Refining a nanobody against a Methanobacterium cofactor biosynthesis protein

The surface this nanobody covers is a run of strands flanked by a short loop and part of a helix, with aromatic side chains lying among charged ones. It belongs to the target, a dinitrogenase iron-molybdenum cofactor biosynthesis protein from Methanobacterium. All structures and outcomes here are computed, so every statement about binding is a prediction and not a measurement.

Target sequence: MTLRVAVASSDGKFVNQHFGKATKFLIFDIEAEGKFEFVEVRNTAPSCVSYQQHDEEELIDTVDLLKDSRVVVVSQIGPGASQRVIDANMIPLMYPGFIEEALNEISLNLDKFE

Starting nanobody: QVQLQESGGGLVQPGGSLRLSCAASGFTSDSYIMGWFRQAPGKEREFVAASLIVGGFPNYADSVKGRFTISTDNAKNTVYLQMNSLNSGDTAVYYCAAVGLDKPIRLRVEDMDYWGQGTQVTVSS

In silico complex, binder last:
């Protein structure tokens, strides 16, 4: 049983990014009892064209980038963004602190996140 | 300018062990991945193992899982590869590689920005 989890982190150690401001997500595959594997790094590409391009790319936003994940772990998330995550069949989890602690909590409670 | 210094390669009998080291210098932060790739004669370079240097979160190629262990010493910006139960299929030049977290990374050869010189590992009976 493997659960895919996306973690908003700028440094690979802490869950330290707000959902709406995050530019880096670390992807993990989690199994029970603290067993997890780092999979890849995903980045939201900053729009380098026009400000009009930025508005349109909100629609292919972070949710689309993470759609194969079941849980999205962030330091903070607002209610509107939280609802978008839920609507995309993902679980938003606010867990500021060490990434390893967040992953361990998820691995000990897999049935809550399935 | 990032530099990677590899060590630990050599000749070993089947079933034996070796430990590779790679020290990085020139990174301005510790937000990066270090890992190992290898290239056997006549083959393309392939992924072996990698880890986030700060958090110590590893990934392994299927062909080495259970036999190889990657570890990190974040204070020294150094990654180690402990290679156990070596067989002739492990004979290759092993390259240390590194990349920062500023772009998408799927642990492929083309994702790595920095490479060491390579160290030869030969498993011979």

Numbering is sequential along each chain and follows no antibody scheme. At the start, the binder's Ile33, Leu52 and Leu107 gather around target Phe38, while its Phe57 rests against target Phe28, Ile99 and Glu100. Binder Pro58 and Ile105 form backbone hydrogen bonds with target Phe38 and Val41, respectively. Each round alters the template, the best design so far, and is judged against it.

In the first round, Asp102Ile/Leu107Phe leaves the binder's predicted hold on the target looser. In CDR3, position 102 only grazes target Lys24 and Asn43 with either side chain, and Phe107 meets target Phe38 as leucine does. Binder Phe57 gains contact with Phe38, while binder Asn59 loses its packing against target Glu37. The loss cannot be assigned to either replacement alone.

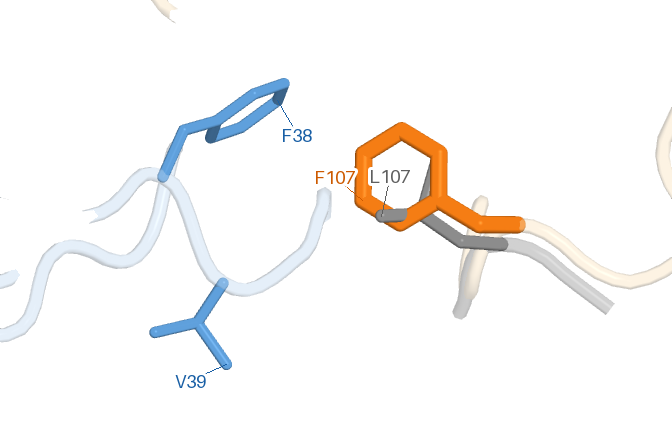
Leu107Phe beside target Phe38 and Val39, with the old side chain gray, the new one orange and the target's residues blue. These views use one predicted model apiece and draw its polar contacts as dashes; the text follows the consensus of the predictions, so the two can differ.

With Ile105Thr in CDR3, the binder is expected to bind about as before. Threonine keeps both the backbone hydrogen bond and the side-chain contact with target Val41, and binder Asp102 gains a backbone hydrogen bond to target Asn43. Threonine branches close to the backbone, like isoleucine, which may explain the tolerance. The template keeps Ile105.

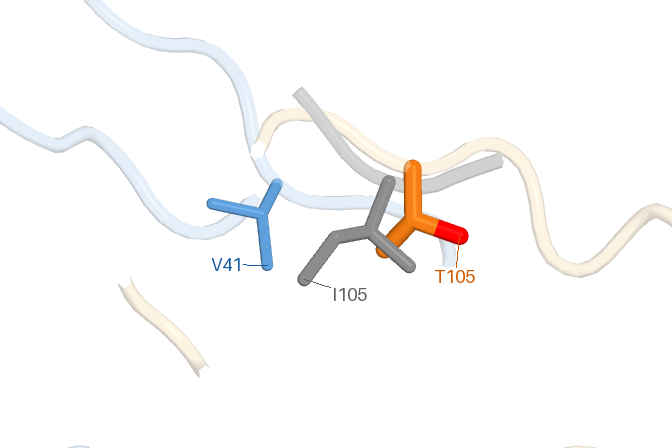
Ile105Thr beside target Val41.

After Asp102Leu, the computed affinity is much lower. Both side chains only brush target Lys24 and Asn43, so the contacts do not explain the drop. A negative charge near the lysine may help even at a distance, and leucine offers none.

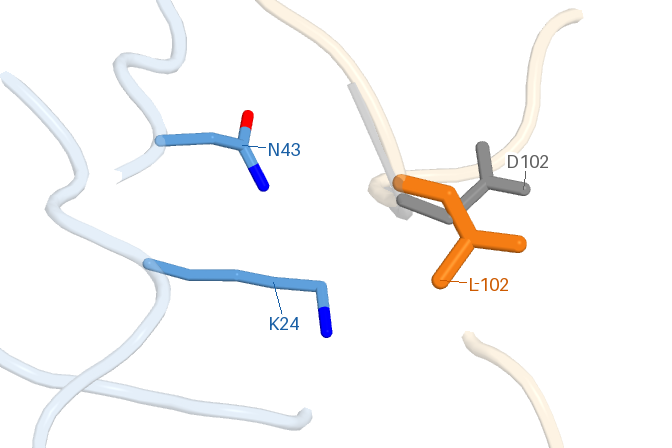
Asp102Leu with target Lys24 and Asn43.

Leu52Ile yields a binder predicted to grip about as firmly as the template. This CDR2 position still lies against target Phe38 and now also reaches target Gly12. One hydrophobic side chain seems to stand in for another of the same size, and Leu52 stays.

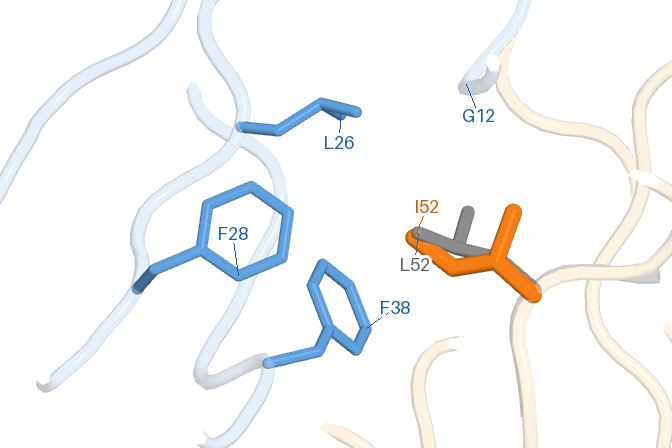
Leu52Ile among target Gly12, Leu26, Phe28 and Phe38.

For Ser31Lys in CDR1, the model reports impaired binding. Lysine might seem a natural partner for target Asp11, but it merely rests against that residue, as serine does, and forms no salt bridge. The longer chain may be awkward to accommodate beside the target's loop.

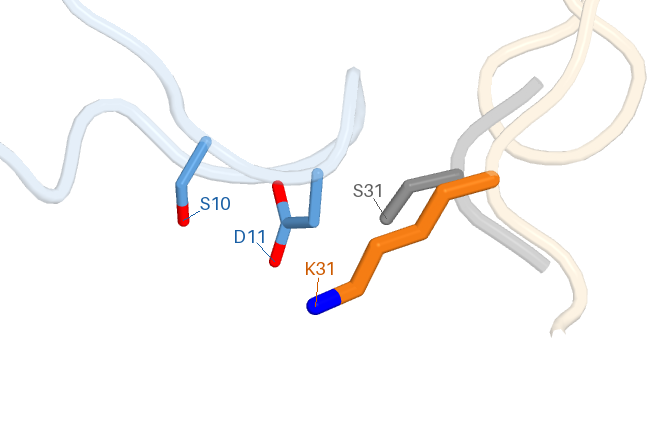
Ser31Lys next to target Ser10 and Asp11.

With Leu52Asn, predicted binding deteriorates sharply. The variant cannot be placed reliably on the target, so its contacts are unknown. Asparagine is close to leucine in size but polar, and given the tolerance for isoleucine, the site beside target Phe38 probably needs a hydrophobic group.

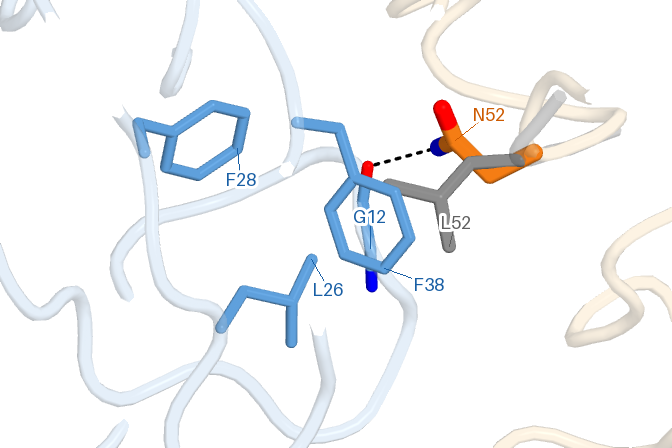
Leu52Asn with target Gly12, Leu26, Phe28 and Phe38.

Asn59Leu in CDR2 leaves the modelled hold far looser, with no trustworthy binding arrangement. In the template, this asparagine hydrogen-bonds to target Glu37 and to the backbone of target Phe38. A leucine side chain can make neither bond, which likely leaves those polar groups without a partner.

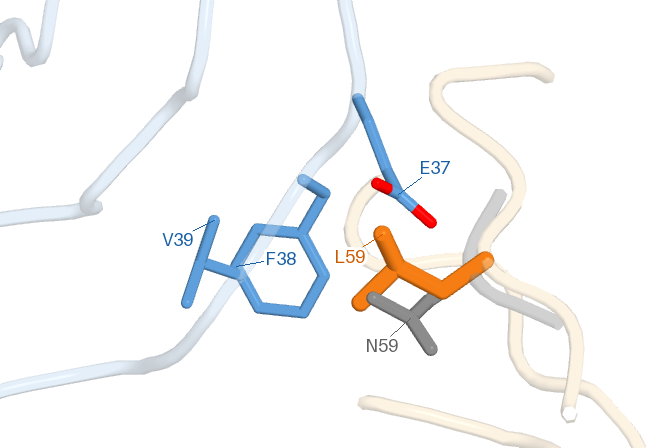
Asn59Leu, laid onto the earlier design's pose, beside target Glu37, Phe38 and Val39.

Carrying Ile33Tyr/Leu101Val, the binder is expected to bind much more loosely, and its position on the target becomes uncertain. In the template, Ile33 of CDR1 contacts target Phe38, and Leu101 of CDR3 lies against target Lys24. Tyrosine may crowd the first site, or valine may fall short at the second; the round does not separate them.

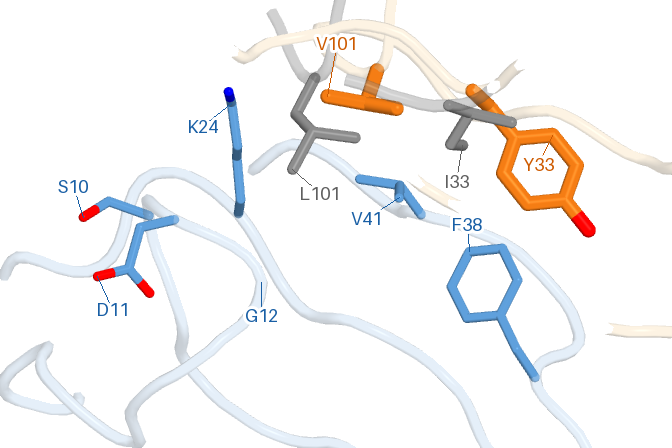
Ile33Tyr/Leu101Val with target Ser10, Asp11, Gly12, Lys24, Phe38 and Val41.

After Arg106Tyr in CDR3, the predicted affinity is lower. Tyrosine still touches target Glu40 but cannot reproduce arginine's salt bridge to it, a plausible cause of the loss. Elsewhere, binder Leu52 picks up target Leu26, and binder Leu107 lets go of target Phe38.

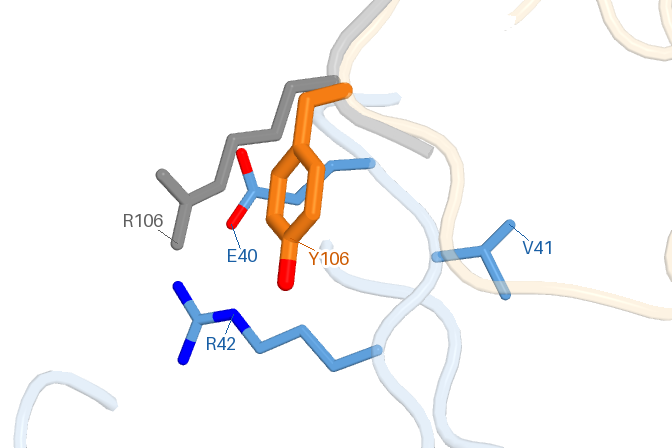
Arg106Tyr beside target Glu40, Val41 and Arg42.

Pro58Thr yields a binder modelled to grip more firmly. The backbone hydrogen bond from this CDR2 position to target Phe38 persists, binder Leu52 gains contact with target Gly12, and binder Leu107 loses contact with Phe38. These shifts do not clearly explain the gain, though removing proline's ring may let the backbone settle better against the target's strand. This variant becomes the template.

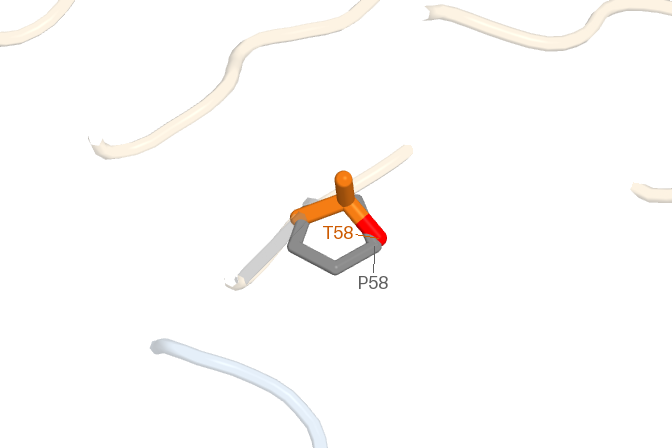
Pro58Thr, with no target residue close enough to be drawn.

For Ile105Arg, the model reports severely impaired binding. The backbone hydrogen bond with target Val41 survives, but the side-chain contact disappears. Since threonine keeps that contact and is tolerated, a compact, branched side chain appears to suit this spot better than a long, charged one.

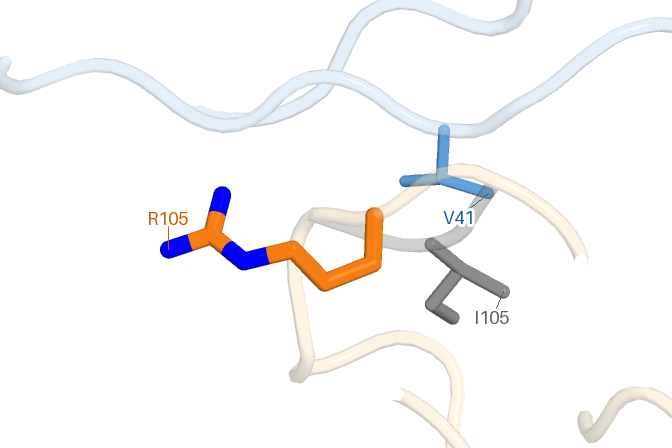
Ile105Arg beside target Val41.

With Leu101Asp, computed binding falls steeply, and no dependable complex emerges. An acid near target Lys24 might look attractive, but leucine probably serves by covering the lysine's hydrocarbon stem. Aspartate is shorter, costly to remove from water, and may be repelled by nearby target Asp11.

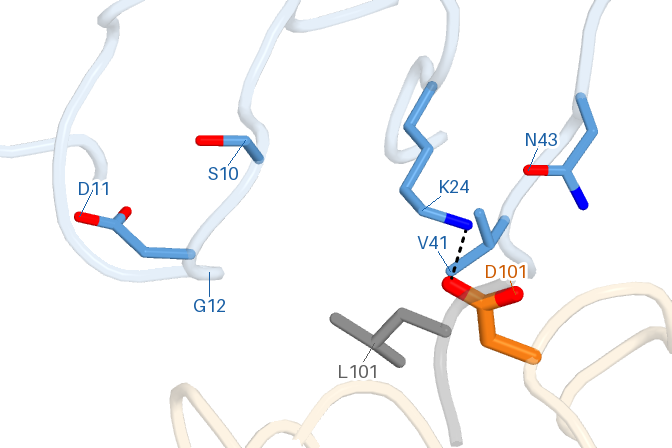
Leu101Asp among target Ser10, Asp11, Gly12, Lys24, Val41 and Asn43.

Asn59Glu/Ile105Gln leaves the predicted hold far looser, and the binder cannot be positioned with confidence. Glutamate would replace asparagine's hydrogen-bond donor with a negative charge beside target Glu37. Glutamine would give up the branched shape that fits against target Val41. Either or both could be responsible.

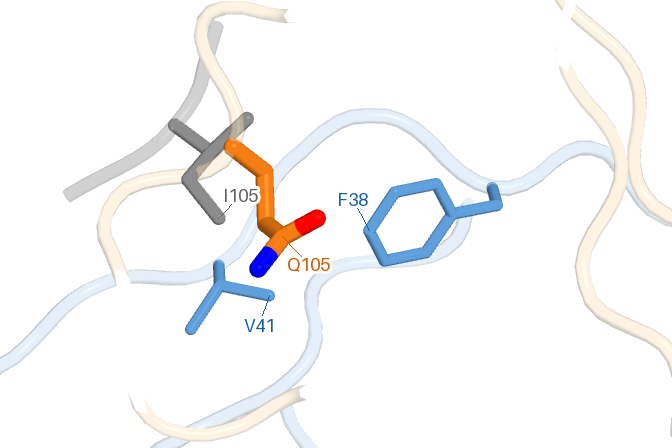
Ile105Gln with target Phe38 and Val41.

Once Ser31Trp/Asn59Tyr is introduced, the binder is expected to bind much more loosely, again without a reliable placement. In the current template, Ser31 hydrogen-bonds to the backbone of target Asp11, and Asn59 to that of target Phe38. Large rings may fit poorly where small polar groups approach the backbone so closely, but the individual effects are unknown.

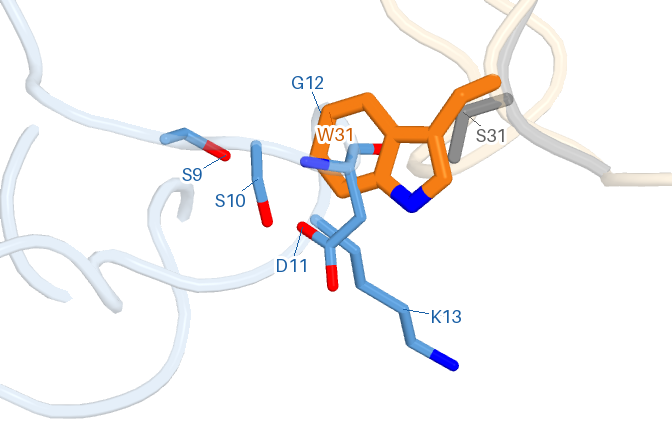
Ser31Trp, laid onto the earlier design's pose, beside target Ser9, Ser10, Asp11, Gly12 and Lys13.

After Leu52Met/Leu101Met, the computed affinity is about the same. Met52 keeps target Gly12 and adds Leu26 and Phe38. Met101 trades packing against target Lys24 for a backbone hydrogen bond to it, and also touches Leu26. Binder Leu107 regains target Phe38, but binder Ser31 loses its contacts with target Asp11. Gains and losses may cancel, and the template keeps both leucines.

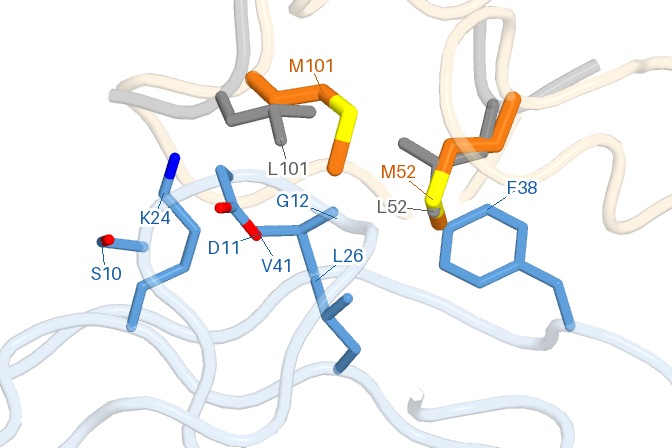
Leu52Met/Leu101Met with target Ser10, Asp11, Gly12, Lys24, Leu26, Phe38 and Val41.

Val54Leu/Pro104Asp yields a binder predicted to grip more firmly. In CDR2, the longer Leu54 keeps valine's contact with target Lys13 and extends to Asp11. In CDR3, Asp104 hydrogen-bonds to the backbone of target Asn43, a residue proline only leans against. Binder Asp102 now forms a salt bridge with target Lys24, and binder Leu101 gains contact with Asp11 and a backbone hydrogen bond to Asn43. Binder Ser31 loses its hydrogen bond to Asp11, and binder Leu52 its contact with target Gly12. The CDR3 loop seems to seat more closely, but neither replacement can be credited alone. Both are carried forward.

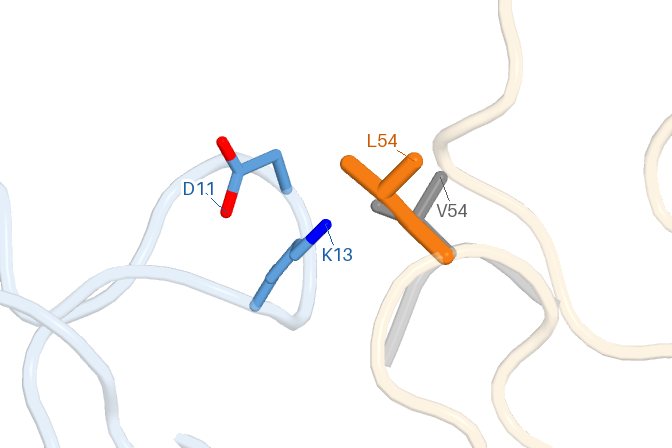
Val54Leu beside target Asp11 and Lys13.

The best design overall is therefore Val54Leu/Pro58Thr/Pro104Asp. It is predicted to bind far better than the starting nanobody, and its interface is modelled with confidence.

Final nanobody: QVQLQESGGGLVQPGGSLRLSCAASGFTSDSYIMGWFRQAPGKEREFVAASLILGGFTNYADSVKGRFTISTDNAKNTVYLQMNSLNSGDTAVYYCAAVGLDKDIRLRVEDMDYWGQGTQVTVSS

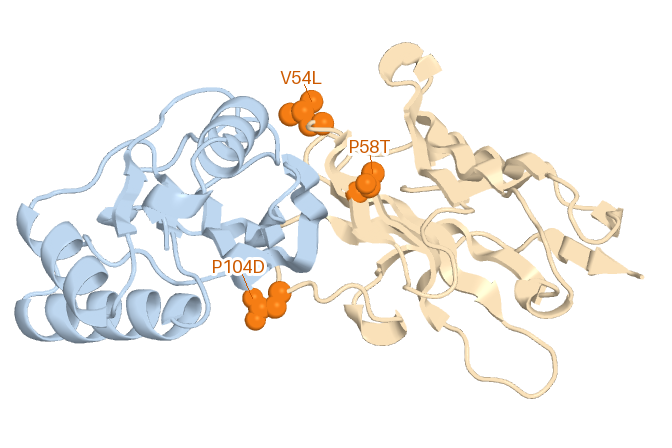
The whole final complex, with the target pale blue, the binder pale orange and the side chains that differ from the start as orange spheres.

For this target, the predictions favor hydrophobic contact around Phe38, framed by backbone hydrogen bonds. Binder Ile33, Leu52 and Leu107 meet that ring, and position 52 also accepts isoleucine or, in a paired change, methionine. Binder Phe57, never varied, spreads across target Phe28, Phe36, Ile99, Glu100 and Leu103. Threonine is preferred to proline at binder position 58, and asparagine at 59 supplies a small hydrogen-bond donor for the backbone of target Phe38. Binder position 105 suits a branched residue, isoleucine or threonine, against target Val41.

Around this core, the predictions favor a binder with a small serine at 31 beside target Asp11, a hydrophobic residue at 101 and aspartate at 102 near target Lys24, and Leu54 together with Asp104. Binder Lys65 pairs with target Glu37. Arginine is preferred to tyrosine at binder position 106, beside target Glu40, although the final model lacks that salt bridge.

The binder changes to avoid, on these predictions, are polar or charged groups like asparagine at 52 and aspartate at 101, hydrophobic ones at 59 or 102, and long side chains at 31 or 105. An opposite charge nearby on the target is not enough to justify a charged replacement, as Ser31Lys and Leu101Asp both suggest.